# Mutating a minibinder against ribosome-binding factor A

The target is ribosome-binding factor A from Chloroflexota.

Target sequence: MPMTVRQQRVAELLFQELSVLIANELADPRLSMVQVTQVNVSRDLRNVSVYVSHDDNSVSKREMLQGLRNAAPYLRRQIAERSLLRAVPELSFHYDDSPERAARVDALLRQIAAERAASASGHSNTGHSTGGHAAPPQVQ

Starting binder: MPLPDQEEIERERRRRYPGATFAEAWEANRRYRRAFVASKDPSEELVFEFRVAALAFFRLRLRERAAQ

Every structure and binding outcome here is a computed prediction, not a measurement.

## Arginine in place of Ala23, glutamate in place of Arg59

The binder's Ala23 rests against target Ala103 and Asp106, and its Arg59 forms a salt bridge with target Glu12. What do the new charges do?

Prediction: The mutant ranks far worse than the starting design and is discarded. Arg23 lies near target Arg110, and Glu59 near target Glu12. Both pairs probably repel, though their effects cannot be separated.

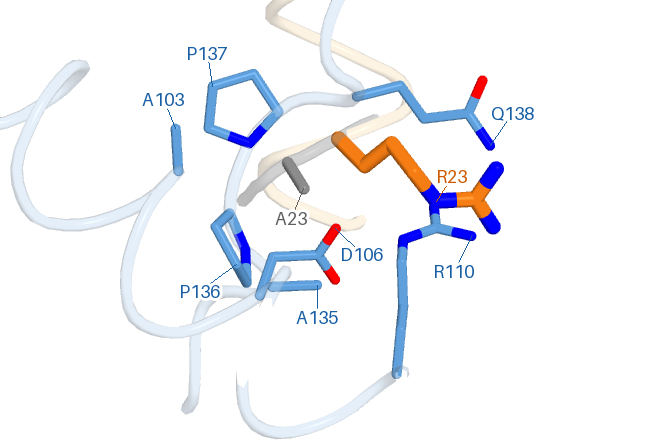
Arginine (orange) in place of Ala23 (gray), with target Ala103, Asp106 and Arg110 (blue). These views use one predicted model apiece and draw its polar contacts as dashes; a bond that most other predictions lack is treated as absent in the text.

## Leucine in place of Phe22, histidine in place of Phe58

Binder Phe22 touches target Pro99 and Ala102, while binder Phe58 covers target Ala11, Glu12 and Phe15. How do smaller side chains compare?

Prediction: Predicted affinity falls sharply. The model cannot place this mutant reliably, so contacts offer no explanation.

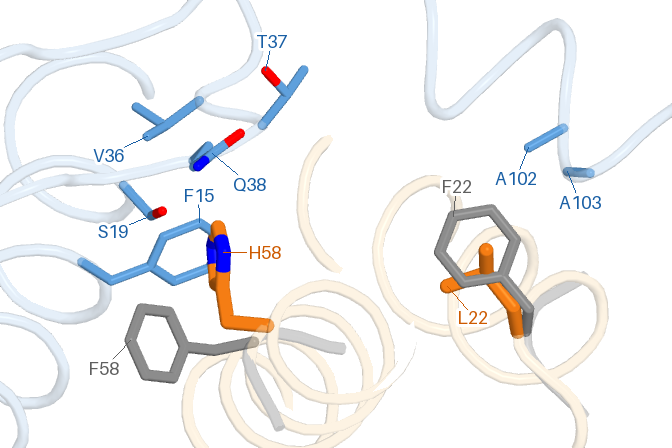
Leucine in place of Phe22 and histidine in place of Phe58, overlaid on the earlier pose, with target Phe15, Ala102 and Ala103.

## Histidine in place of Leu3, serine in place of Lys40

These binder loop residues only graze target Glu17 and Asn24, respectively. What follows from changing both?

Prediction: The ranking hardly moves, and neither mutation is kept. His3 brushes target Arg82 and Leu84, and Ser40 has no lasting partner, suggesting that both positions are peripheral.

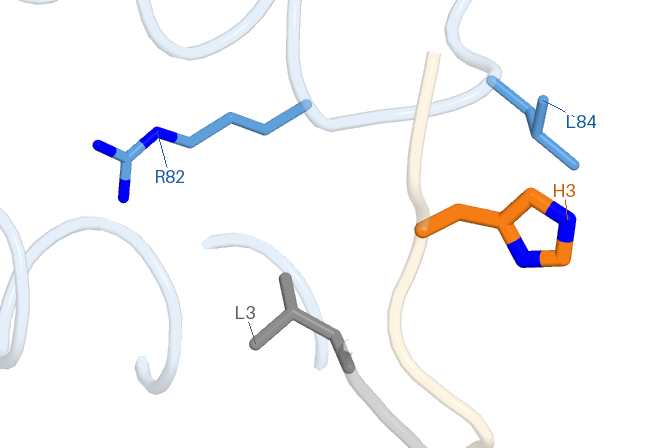
Histidine in place of Leu3, with the old binder overlaid on the new pose, beside target Arg82 and Leu84.

## Lysine in place of Val37

Val37, in the binder's second helix, sits against target Ser32. How does a longer, charged side chain fare?

Prediction: It ranks better, and Lys37 joins the best design so far. The lysine lies against target Met33, perhaps using its long hydrocarbon stem. Binder Val47 and Phe50 also gain contact with target Val20 and Ala23, respectively.

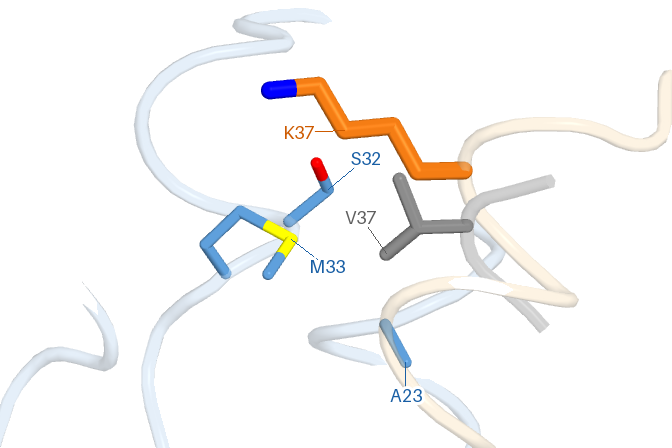
Lysine in place of Val37, with target Ala23, Ser32 and Met33.

## Glutamine in place of Glu49

Glu49, in the binder's third helix, makes no consistent contact with the target. Does its charge matter?

Prediction: The mutant is predicted to bind worse. Gln49 has no regular target partner either, so direct contacts do not explain the loss.

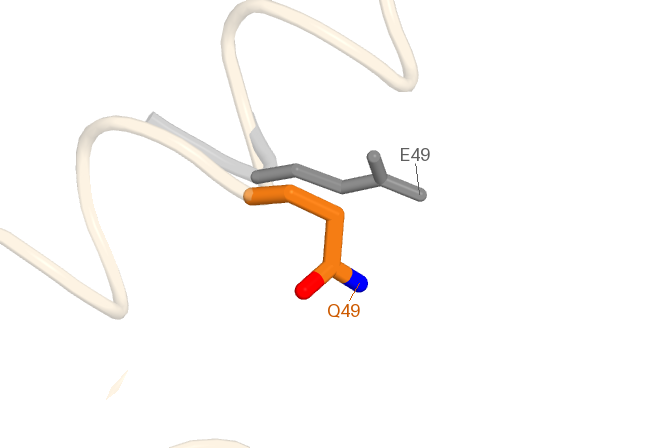
Glutamine in place of Glu49, with no target residue near enough to draw.

## Tyrosine in place of Phe57, glutamine in place of Arg61

In the binder's third helix, Phe57 meets target Phe15, Gln35 and Thr37, and Arg61 pairs with target Asp96. What happens with one more hydroxyl and one less charge?

Prediction: The pair ranks far worse. Tyr57 retains target Phe15 and Thr37, while Gln61 trades the salt bridge for a hydrogen bond to the target's Thr37 backbone. Either mutation could be responsible.

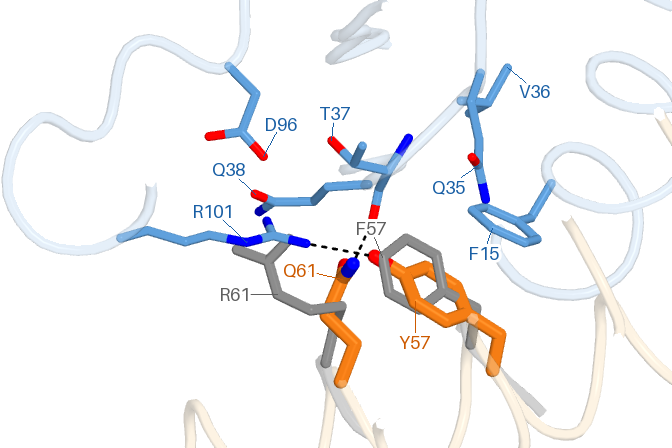
Tyrosine in place of Phe57 and glutamine in place of Arg61, with target Phe15, Thr37, Gln38 and Asp96.

## Proline in place of Arg30, isoleucine in place of Phe58

Binder Arg30 forms a salt bridge with target Asp55, and binder Phe58 spans target Gln8, Ala11, Glu12 and Phe15. How do these helical positions respond?

Prediction: Modelled affinity falls steeply, and the binder shifts. Pro30 scarcely reaches Asp55, and Ile58 keeps only Glu12 and Phe15. Proline, which lacks a backbone amide hydrogen, may also disturb the second helix.

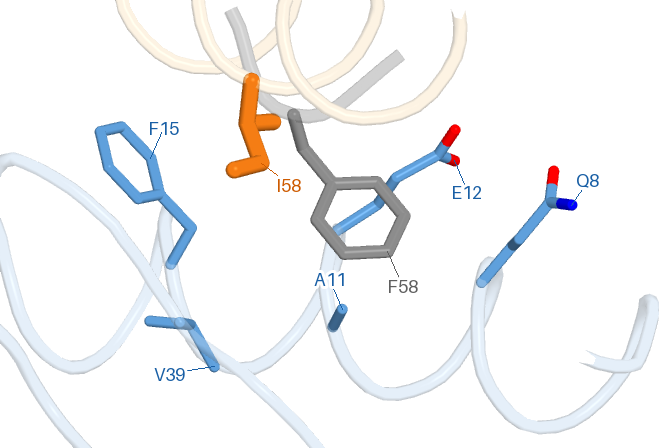
Isoleucine in place of Phe58, with target Gln8, Ala11, Glu12 and Phe15.

## Glutamine in place of Arg61

Binder Arg61 pairs with target Asp96. What does glutamine do alone?

Prediction: It ranks far worse. Gln61 bonds to the target's Thr37 backbone and touches target Gln38, and the binder moves. These contacts apparently cannot replace what arginine supplies.

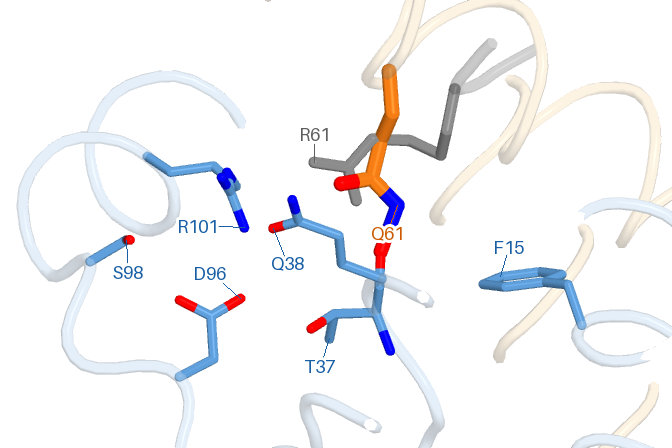
Glutamine in place of Arg61, with target Thr37, Gln38 and Asp96.

## Aspartate in place of Trp26, isoleucine in place of Phe58

Binder Trp26 lies against target Gln35 and Pro99, and binder Phe58 against the target helix carrying Phe15. What comes of replacing both aromatics?

Prediction: This mutant is predicted to bind worse. Asp26 finds no stable partner, and Ile58 gives up target Gln8 and Ala11 while gaining target Gln38. Reduced nonpolar packing is a plausible cause.

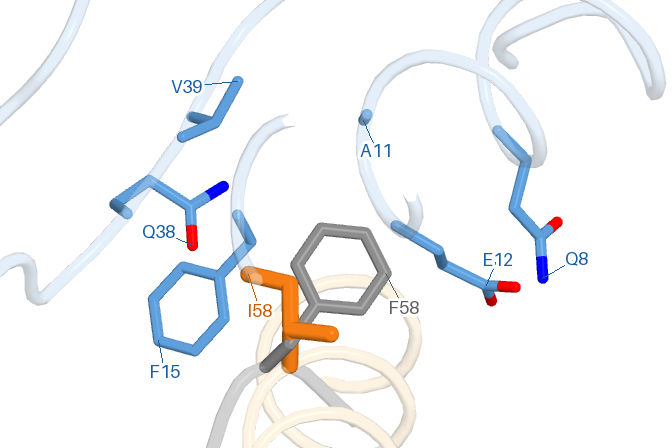
Isoleucine in place of Phe58, with target Ala11, Glu12, Phe15 and Gln38.

## Tyrosine in place of Phe36, asparagine in place of Arg61

Binder Phe36 touches target Ala23 and Asn24, and binder Arg61 bridges to target Asp96. Where does this combination rank?

Prediction: It ranks about level and is not kept. Tyr36 adds target Val20 and a backbone hydrogen bond to Asn24. Asn61 bonds to the target's Thr37 backbone and touches target Pro99. The salt bridge is thus dispensable here, perhaps because tyrosine compensates or because asparagine fits better than glutamine.

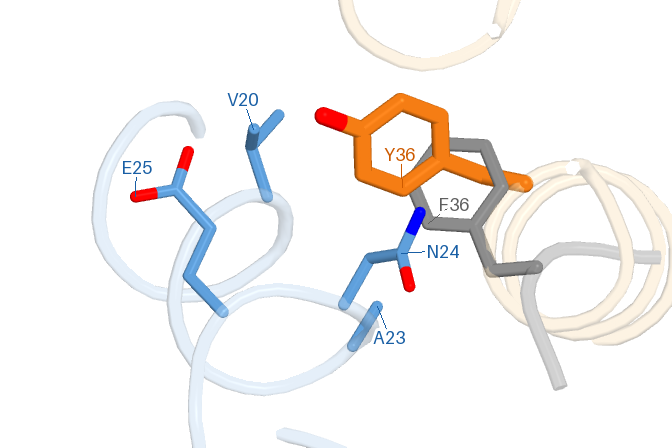
Tyrosine in place of Phe36, with target Val20, Ala23 and Asn24.

## Tyrosine in place of Phe57

Binder Phe57 contacts target Phe15, Gln35 and Thr37. What does a hydroxyl alone change?

Prediction: Predicted affinity falls a long way. Tyr57 keeps Phe15 and Thr37 but loses Gln35, and binder Phe36 and Phe50 also lose contacts. The hydroxyl may fit poorly or be costly to bury.

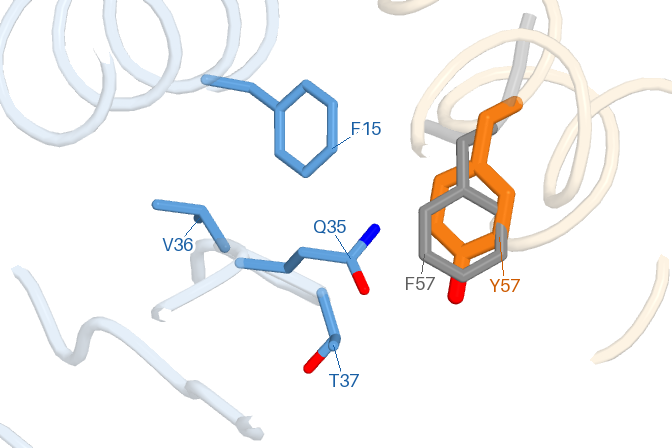
Tyrosine in place of Phe57, with target Phe15, Gln35 and Thr37.

## Methionine in place of Gln6

Gln6, in the binder's first helix, touches target Leu13 and hydrogen-bonds to target Gln16. How does a nonpolar side chain compare?

Prediction: It ranks worse. Met6 rests against target Glu12, Leu13 and Gln16, but this packing seemingly does not repay the lost hydrogen bond.

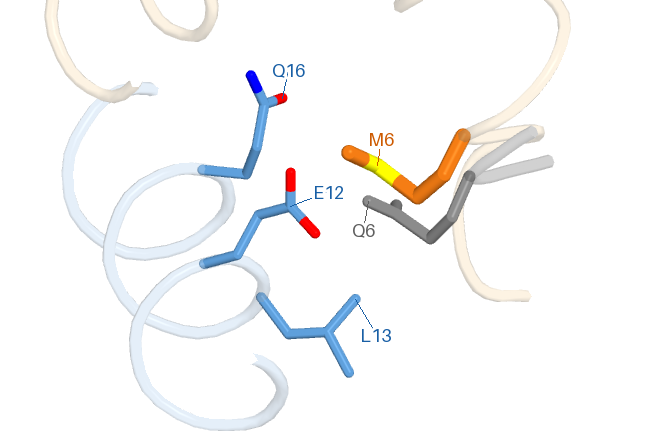
Methionine in place of Gln6, with target Glu12, Leu13 and Gln16.

## Glutamate in place of Arg30, valine in place of Lys37

Binder Arg30 pairs with target Asp55, and binder Lys37 touches target Met33. What happens on reversing one charge and restoring the original valine?

Prediction: The mutant is predicted to bind far worse, with no dependable placement on the target. Valine undoes an earlier gain, and Glu30 might repel Asp55, but there are no reliable contacts to confirm this.

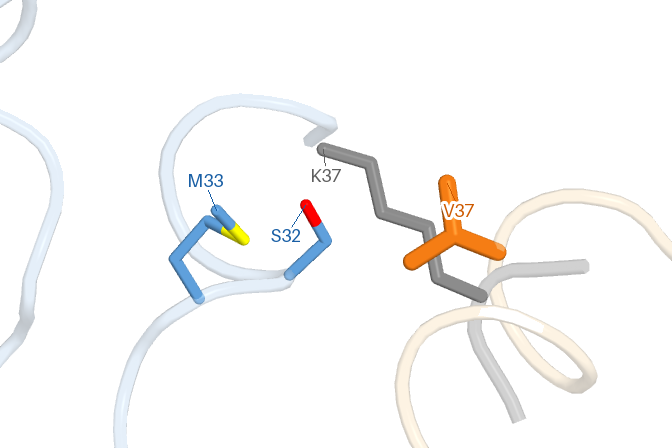
Valine in place of Lys37, with target Ser32 and Met33.

## Histidine in place of both Asn29 and Arg59

Binder Asn29 just reaches target Gln35, while binder Arg59 pairs with target Glu12. What do two histidines bring?

Prediction: Predicted affinity holds roughly steady, and neither is adopted. His29 meets target Phe15 and hydrogen-bonds to the target's Gln35 and Val36 backbone, while His59 loses the salt bridge. A gain and a loss may cancel.

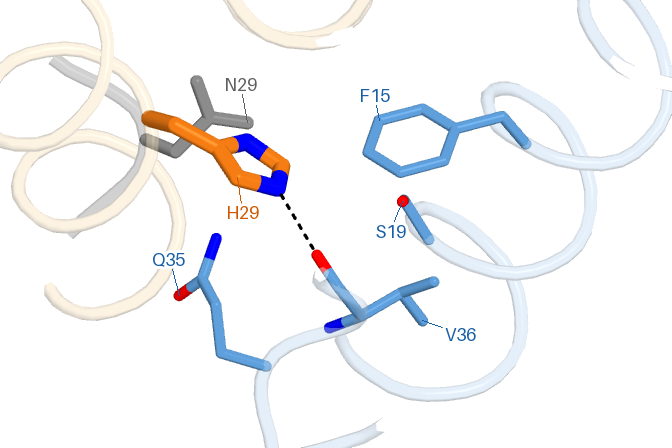
Histidine in place of Asn29, with target Phe15, Gln35 and Val36.

## Tyrosine in place of Phe50

Phe50, in the binder's third helix, covers target Ser19, Val20 and Ala23. How is a hydroxyl received here?

Prediction: The mutant ranks about the same, so phenylalanine stays. Tyr50 loses Ala23 but holds Ser19 and Val20, which apparently suffices.

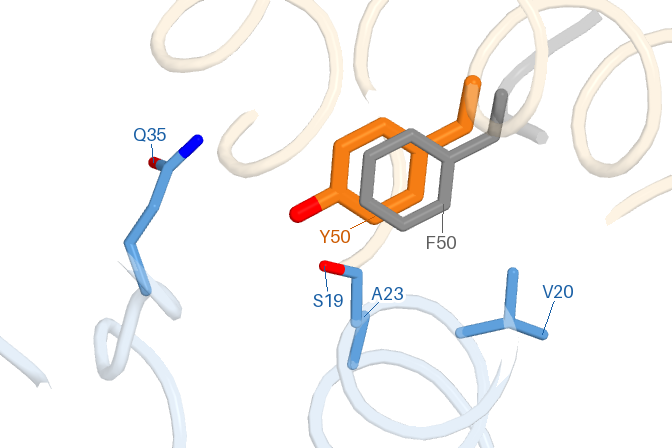
Tyrosine in place of Phe50, with target Ser19, Val20 and Ala23.

## Tyrosine in place of both Asn29 and Phe36

In the binder's second helix, Asn29 grazes target Gln35, and Phe36 meets target Ala23 and Asn24. What do two tyrosines do?

Prediction: Predicted affinity rises over the best design so far, and both are kept. Tyr29 lies against target Phe15 and Ser19, hydrogen-bonding to that serine and the target's Val36 backbone. Tyr36 again adds target Val20 and a backbone bond to Asn24. Combining ring packing with hydrogen bonds probably suits this partly polar surface, though neither mutation is tested alone.

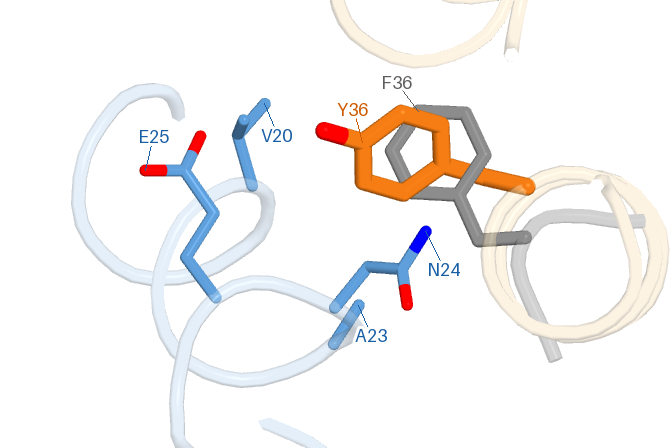
Tyrosine in place of Phe36, with target Val20, Ala23, Asn24 and Glu25.

## What this target wants from a binder

The overall best design carries tyrosine in place of Asn29 and Phe36, and lysine in place of Val37. It ranks far better than the start.

Final binder: MPLPDQEEIERERRRRYPGATFAEAWEAYRRYRRAYKASKDPSEELVFEFRVAALAFFRLRLRERAAQ

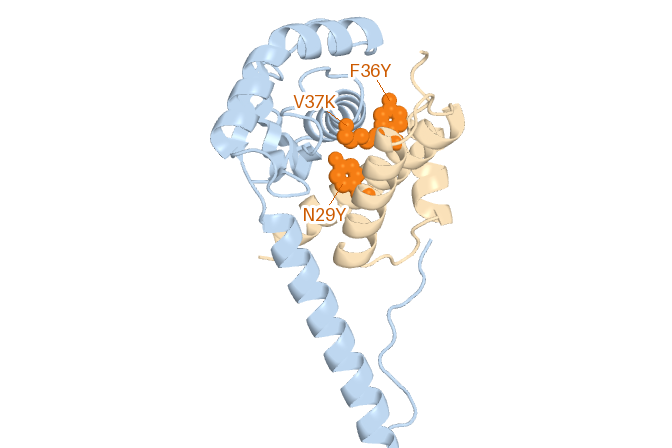
The final complex, with the target pale blue, the binder pale orange and the mutated side chains as orange spheres.

The predictions favor aromatic side chains along the binder's second and third helices. Tyr29, Phe57 and Phe58 gather around target Phe15, Tyr36 and Phe50 cover target Val20 and Ala23, and Phe22 and Trp26 meet target Pro99. Position 57 prefers phenylalanine to tyrosine, whereas position 50 accepts either.

Around these rings, they favor lysine at binder position 37, a hydrogen-bonding glutamine at 6 and, for unclear reasons, glutamate at 49. Binder arginines 30, 59 and 61 complement target Asp55, Glu12 and Asp96, although the latter two arginines can be replaced in certain double mutants.

The predictions argue against glutamine at 61 and, on evidence from paired mutations only, against shrinking the aromatics at 22, 26 and 58, putting proline at 30, or adding charges that face like charges on the target.